Designing a nanobody against subunit A of a bacterial ATP-dependent nuclease

This site poses a problem of mixed chemistry. Its strands carry nonpolar and aromatic residues, while the adjoining loops carry charged ones. A binder has to cover greasy surface without stranding polar groups away from both water and a partner.

The target, which may be a single domain of the nuclease subunit, is: MRGILDGYLLYKDRIVLFDYKTDRYDDPSQLIDRYRGQLALYGEALSRAYSIENIEKYLILLGKDEVQVVKV

The starting nanobody is: QVQLVESGGGLVQAGGSLRLSCTASGRTSGIQLVAWFRQAPGKERDRVSAIFIANNITWYHDSVKGRFTISRDNAKNTVYLQMNSLKPEDTAVYYCAAYERVGNTNILRIAYWGQGTQVTVSS

Computed backbone of the complex, before any changes:
């Protein structure tokens, strides 16, 4: 089964939500647009589960030589 | 202007454990991500784990997930790789690498490599 989300970090007053992507990309903006909605939905679910409103969301693009960190 | 020194490698029997250390010295404030790579004879160098310095987000290659743990000690400028349940296929030279931000972008690129430490897992 596909993983939509690789994990989260739980802090006292915030949640840091992240997902890794290793797919090849010609234009990372297309990947960001595809996954932004999914991360927002997952973040909302976690916010309700833990009663924490402050959610930081990251999409992490793992290339061979470069890593791109996108805060969404 | 940053030096990375690995330590903790050695010979260990299958099923055993080792803890690798990567200590950074020099102007380390620009380091955003530290990763462990490994290279077995005749194979390409592959990333096996990584840790983001600002928020401790970690990543593991599937081949080591559940067996290896990356962590850091900020006071000592040291990143650790705890390797448990070692297998002969984990035999490799292990390198740490430090990533820095490229200019004013959200891209991180390897700026520094360590010299490597040998890990040998006997059956």
């Amino acid at each position: 089964m596909r993983g939509i989300l690789d994990g989260y970090l739980l802090y006292k007053d915030r949640i840091v939500l992240f997902d890794y992507k290793t797919d090849r990309y010609d234009d990372p903006s297309q990947l960001i647009d595809r996954y932004r909605g999914q991360l927002a939905l997952y973040g909302e679910a976690l916010s309700r589960a833990y009663s924490i409103e402050n959610i930081e969301k990251y999409l992490i693009l793992l290339g061979k030589d470069e890593v791109q960190v996108v805060k969404v | 202007q940053v030096q990375l020194v690995e330590s903790g490698g050695g010979l260990v029997q299958a099923g055993g454990s080792l803890r690798l250390s990567c200590t950074a010295s020099g102007r380390t404030s620009g380091i955003q991500l530290v990763a462990w790579f490994r290279q077995a004879p005749g194979k390409e160098r592959d990333r096996v784990s990584a840790i983001f310095i600002a928020n401790n987000i970690t990543w593991y290659h599937d081949s080591v997930k559940g067996r290896f743990t990356i962590s850091r000690d900020n006071a000592k400028n040291t990143v650790y790789l705890q390797m448990n349940s070692l297998k002969p296929e984990d035999t490799a030279v292990y390198y740490c690498a430090a990533y820095e931000r490229v200019g004013n972008t959200n891209i991180l690129r390897i700026a520094y490599w360590g010299q490597g430490t040998q890990v040998t897992v006997s059956s």

Residues are numbered sequentially along each chain, not by an antibody scheme. All structures and binding effects here are computed estimates that only experiments could confirm. Each variant makes one swap in the best design so far, initially the starting nanobody, and is compared with it.

In the binder's CDR3 loop, Y99 rests against target V67. Does Y99->T leave binding intact? No, it is predicted to impair binding severely, and the swap is dropped. The variant has no reliable docked position. Threonine is probably too short to fill the space the ring occupied.

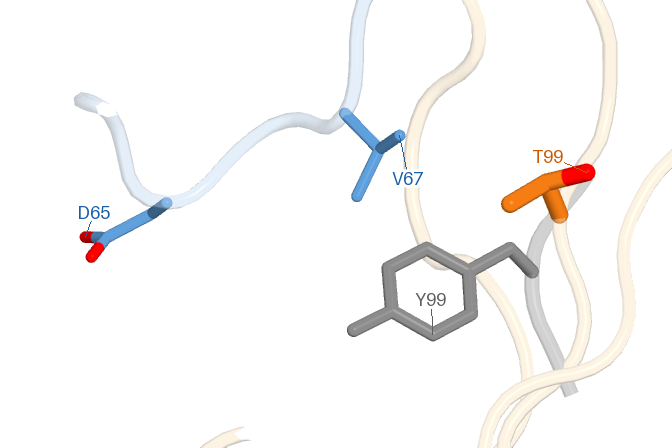
Y99->T near target D65 and V67, with the old side chain gray, the new one orange and target residues blue. In every panel, a dashed line is a polar contact in that particular model; only those that persist from model to model count as bonds in the text.

Binder R109, also in CDR3, lies against target E66 and forms a salt bridge with it. Would R109->F tighten or loosen the grip on the target? Likely neither, according to the prediction, so arginine stays. Phenylalanine still touches E66, as binder Y99 now does too. Either the charge pair adds little, as is common on exposed surfaces, or packing makes up for it.

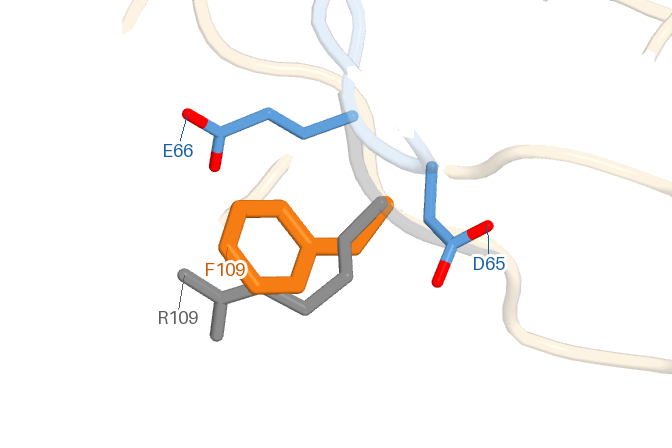
R109->F beside target D65 and E66.

Nearby, binder I107 sits against target E66 and Q68. Would the nanobody bind better or worse after I107->F? Neither, it is expected to be similar, and the swap is not kept. The ring touches Q68 but not E66, and binder E44 gains a salt bridge with target K64. There seems to be room for a larger side chain, but no reward for it.

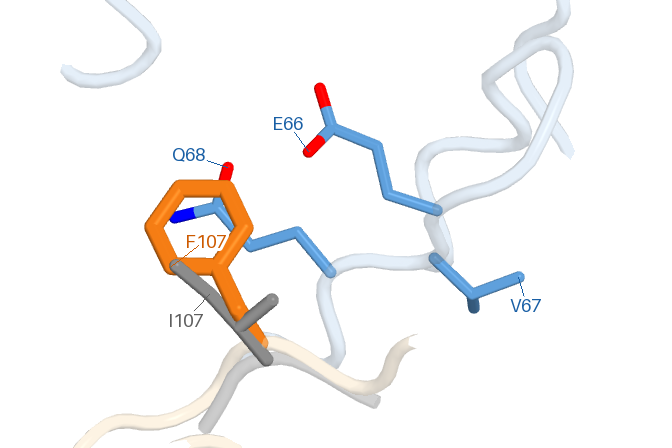
I107->F with target E66, V67 and Q68.

Binder Y99, the partner of target V67, could also take a bigger ring. Does Y99->W leave binding intact? No, predicted binding falls sharply, and tyrosine stays. No trustworthy complex emerges. Aromatic character alone is evidently insufficient, perhaps because tryptophan is too broad for the space.

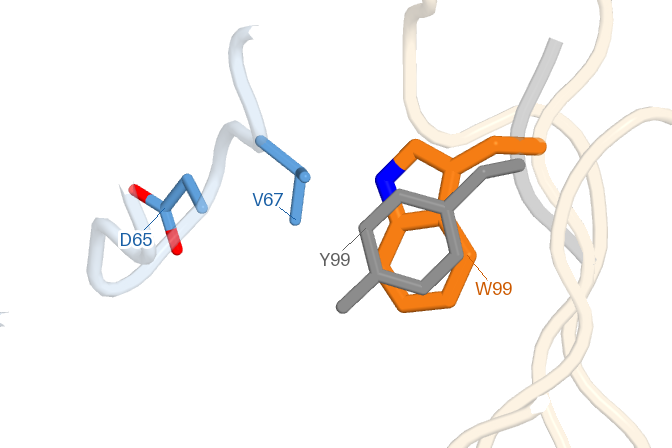
Y99->W, laid onto the earlier design's pose, near target D65 and V67.

The same contact between binder Y99 and target V67 lies near the target's acidic D65 and E66. Would Y99->R tighten or loosen the grip? The prediction is that it loosens it greatly, so the swap is discarded. Again the docking is uncertain. With smaller, larger and charged replacements all faring badly, tyrosine's particular shape probably matters, either against V67 or in supporting CDR3.

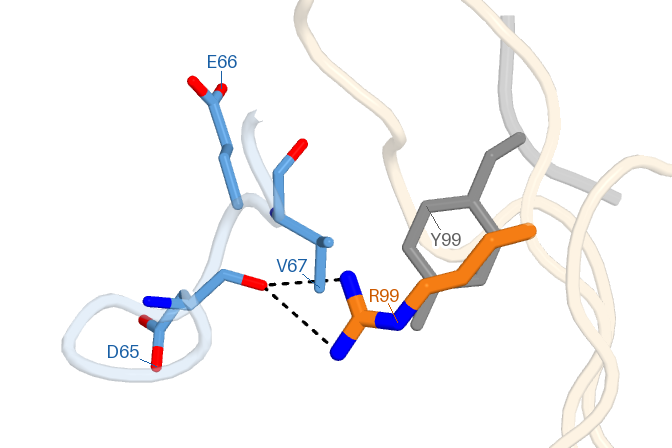
Y99->R with target D65, E66 and V67.

Binder R109 offers target E66 both packing and an opposite charge. Would binding be better or worse after R109->L? Neither, by the computed estimate, and the design stays as it is. Leucine still lies against E66. Binder E44 pairs with target K64 and binder Y99 reaches target D65, while binder W59 loses its backbone hydrogen bond to target Y20. The arginine's charge again looks dispensable.

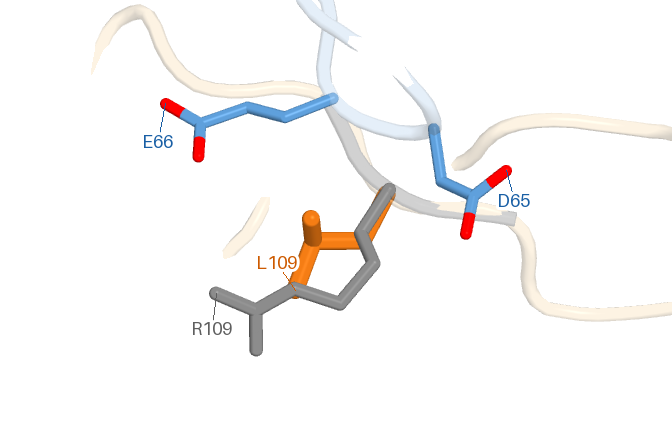
R109->L beside target D65 and E66.

Binder I107 is nonpolar, although the target residues it touches, E66 and Q68, are polar. Does I107->N leave binding intact? No, it is predicted to impair binding, and isoleucine remains. The variant cannot be placed with confidence. Glutamate and glutamine have carbon stems beneath their polar tips, and a nonpolar side chain may cover these better than asparagine can.

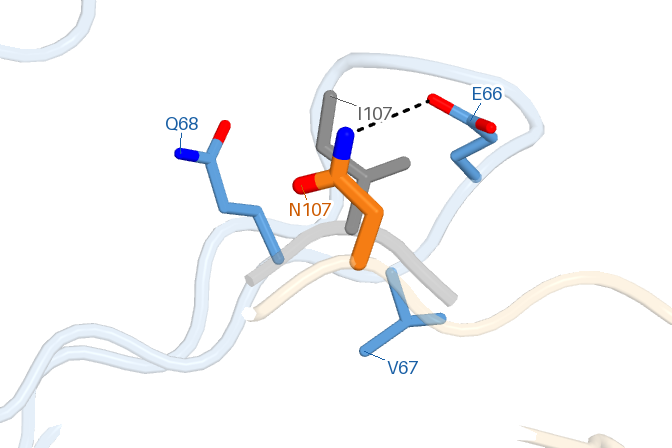
I107->N with target E66, V67 and Q68.

Leucine is an isomer of the binder's I107, which spans target E66 and Q68. Would I107->L tighten or loosen the grip? Probably neither in the model, so it is not adopted. Leucine keeps only the E66 contact. Elsewhere, binder E44 pairs with target K64, binder R47 touches target L62, and binder I110 bonds backbone to backbone with target D65. The extra contacts bring no clear gain, and nonpolar character seems to count for more than exact shape here.

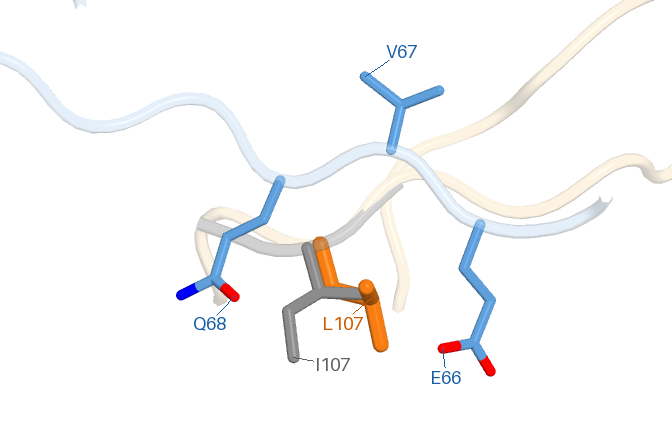
I107->L with target E66, V67 and Q68.

Binder L108 packs against target V67, and their backbones are hydrogen-bonded. Would the nanobody bind better or worse after L108->P? Much worse, the prediction says, and the swap is rejected. No dependable binding arrangement is found. Proline has no backbone NH to donate and bends the chain, so it probably disrupts CDR3's pairing with the target strand.

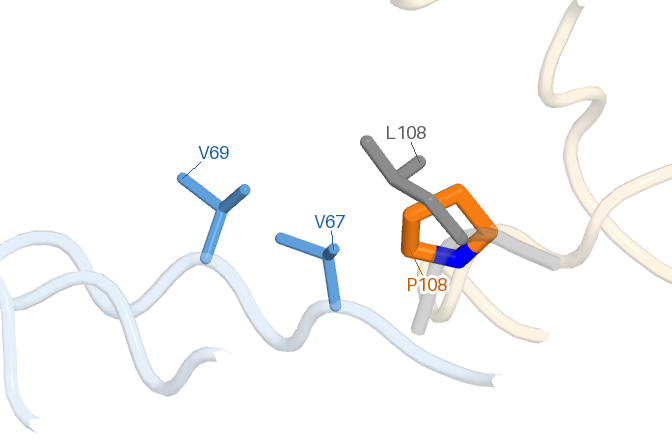
L108->P, laid onto the earlier design's pose, near target V67 and V69.

Over in CDR2, binder N55 makes a backbone hydrogen bond to target Y11. Does N55->Y leave binding intact? Yes, and it is predicted to improve it, making this the best design so far. The tyrosine gives up that bond and lies against target L9, Y11 and V16. The binder also loses contacts from L33 to target V67 and from N106 to target Q68, along with W59's backbone bond to target Y20. Covering a nonpolar patch with a broad ring apparently outweighs these losses.

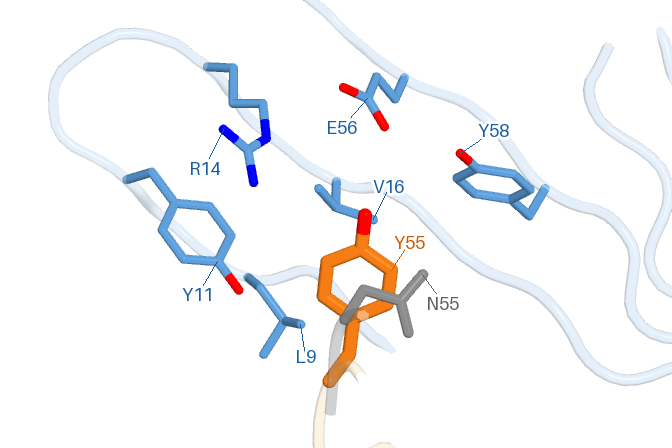
N55->Y among target L9, Y11, R14, V16, E56 and Y58.

With Y55 in place, binder R109 still forms its salt bridge with target E66. Would R109->N tighten or loosen the grip? Neither is expected, and arginine is retained. Asparagine only grazes E66, while binder L33 regains target V67, and binder R47 and Y99 hydrogen-bond to the target backbone at K64 and D65, respectively. Since aromatic, aliphatic and small polar replacements all fare alike, this position appears permissive.

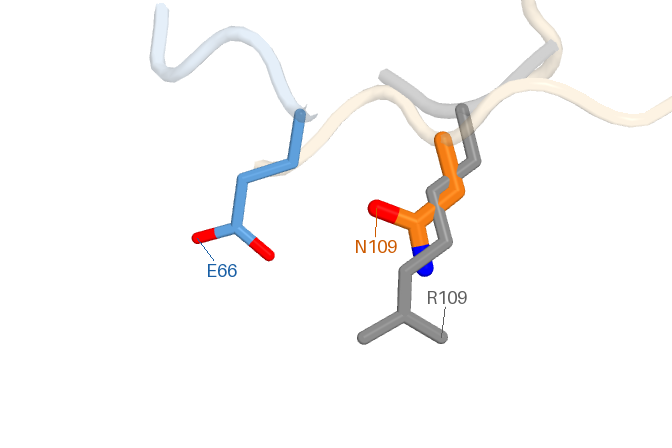
R109->N beside target E66.

In CDR2, binder F52 now touches target Y20, I60 and V69. Would binding be better or worse after F52->L? Better, as modelled, and L52 joins Y55 in the best design so far. Leucine settles against target F18 instead, and binder R47 reaches target L62. The binder loses contacts from Y55 to target V16, from I57 to target L9 and from L108 to target V69. The contacts do not readily explain the gain, though a smaller side chain may let the loop seat more comfortably.

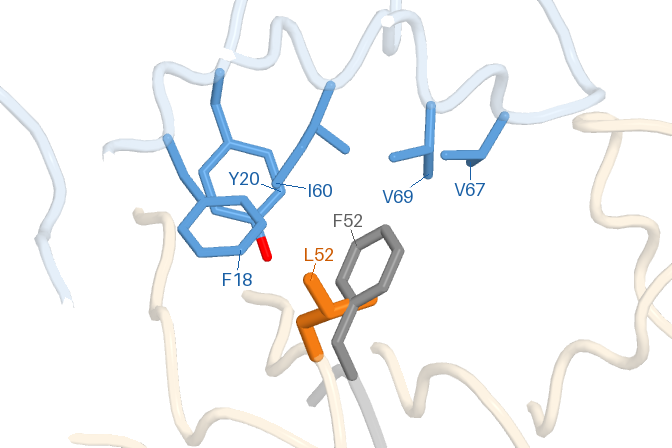
F52->L among target F18, Y20, I60, V67 and V69.

At the end of CDR2, binder W59 lies across target Y20, T22 and L62. Does W59->S leave binding intact? No, a large loss is predicted, and tryptophan stays. Serine reaches only Y20, and binder L52 parts from target F18, although binder L108 regains target V69. The broad ring system probably buries surface that serine cannot, and may steady the neighboring contacts.

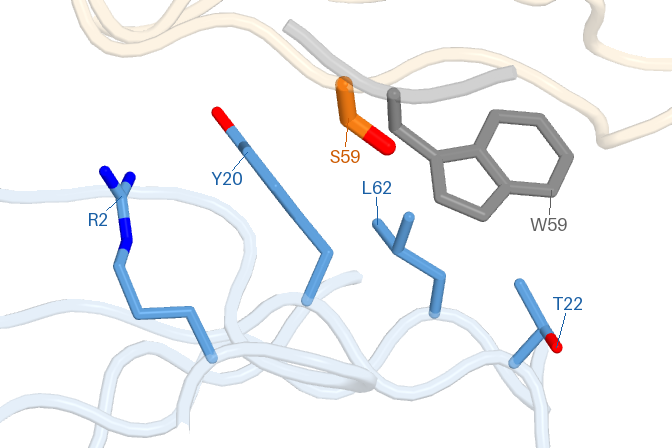
W59->S with target R2, Y20, T22 and L62.

Binder I51, at the start of CDR2, only brushes target Y20. Would I51->K tighten or loosen the grip? Loosen it, by the computed estimate, so the swap is dropped. Lysine finds no lasting partner on the target, and the binder loses the contacts of R47 with target L62 and of L52 with target F18. The effect is probably indirect: this residue usually faces a nanobody's core, where a charge could unsettle the loop.

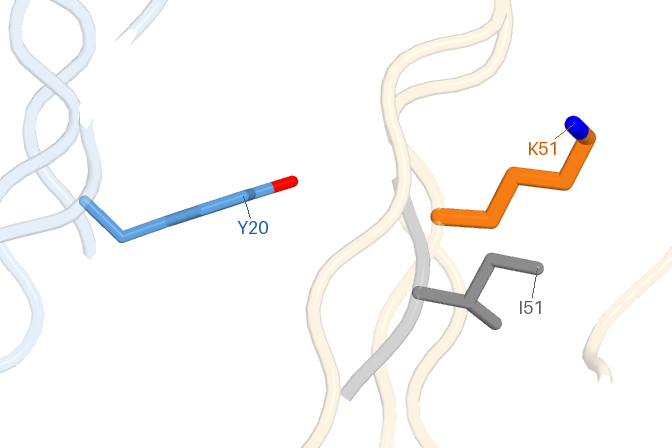
I51->K near target Y20.

Binder I57 now rests on target D6, G7, F18 and Y20, with a backbone hydrogen bond to Y20. Would the nanobody bind better or worse after I57->S? Better, the prediction indicates, and S57 is carried forward with L52 and Y55. Serine lets go of D6 and G7, keeps the F18 contact and the backbone bond, and adds a hydrogen bond to Y20. Binder Y55 regains target V16 and hydrogen-bonds to target Y58, while binder R47 bonds to the backbone of target K64. A small hydroxyl side chain plausibly supplies a polar partner while letting CDR2 settle closer.

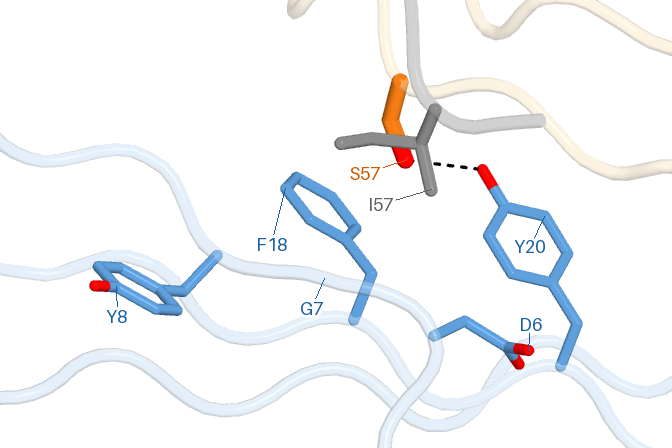
I57->S among target D6, G7, Y8, F18 and Y20.

In this design, binder I107 still contacts target E66 and Q68. Does I107->V leave binding intact? Yes, it is predicted to be essentially untouched, and the swap is not taken up. Valine keeps both contacts, though binder N106 loses its side-chain bond to the backbone of target V69. This fits the idea that nonpolar side chains of various sizes serve at this position.

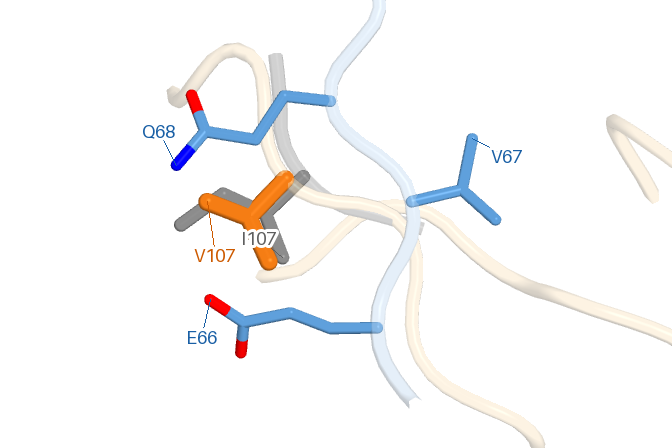
I107->V with target E66, V67 and Q68.

Binder N106 packs against target V69 and hydrogen-bonds to its backbone through both main chain and side chain. Would N106->H tighten or loosen the grip? Likely neither in the prediction, so asparagine remains. Histidine preserves the packing and the main-chain bond but not the side-chain bond, which therefore seems to contribute little.

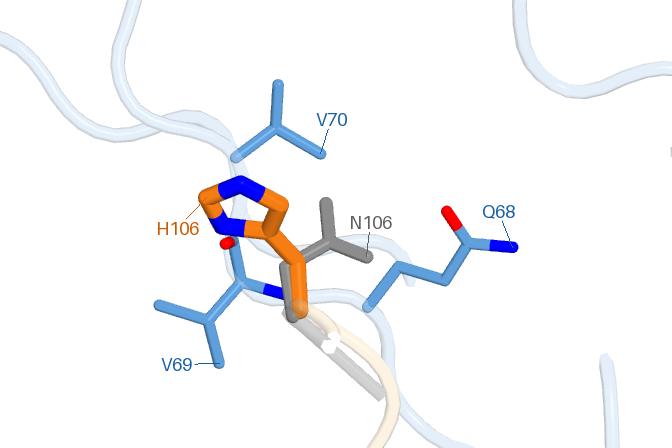
N106->H beside target Q68, V69 and V70.

Binder A54, in CDR2, has no consistent contact with the target. Would binding be better or worse after A54->E? Neither, it is expected to be similar, and alanine stays. Glutamate also makes no steady contact, probably pointing into solvent. Binder N106 again loses its side-chain bond to target V69 without evident cost.

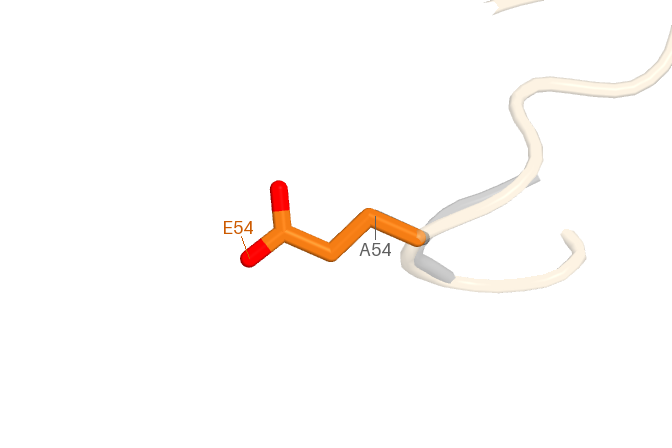
A54->E, with no target residue close enough to be drawn.

The best design overall carries F52->L + N55->Y + I57->S, all in CDR2. It is predicted to bind far better than the starting nanobody, with a confidently modelled interface.

Its sequence is: QVQLVESGGGLVQAGGSLRLSCTASGRTSGIQLVAWFRQAPGKERDRVSAILIAYNSTWYHDSVKGRFTISRDNAKNTVYLQMNSLKPEDTAVYYCAAYERVGNTNILRIAYWGQGTQVTVSS

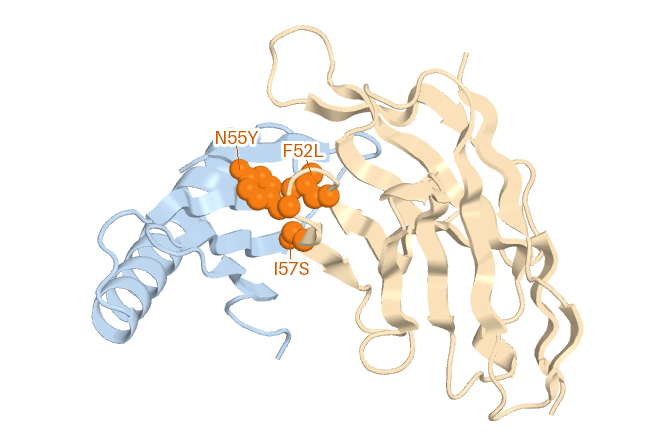
The whole final complex, with the target pale blue, the binder pale orange and the side chains that differ from the start as orange spheres.

The predictions favor a binder that covers the target's nonpolar strand surface with CDR2 and pairs with its backbone through CDR3. In CDR2, they favor tyrosine at 55 over target L9, V16, F18 and Y58, and leucine at 52 against target F18. Serine at 57 hydrogen-bonds to target Y20, and a large tryptophan at 59 spans target Y20, T22 and L62. From the binder's framework, R47 bonds to the target backbone at L62, K64 and D65, although no variant tests its importance.

In CDR3, the predictions favor tyrosine at 99 against target V67, backbone pairing from 106 and 108 to target V69 and V67, and a nonpolar side chain at 107 over target E66 and Q68. Binder positions 54 and 109 tolerate the swaps tried, and the salt bridge to target E66 appears optional. The computed results argue against threonine, tryptophan or arginine at binder position 99, proline at 108, asparagine at 107, serine at 59 and lysine at 51.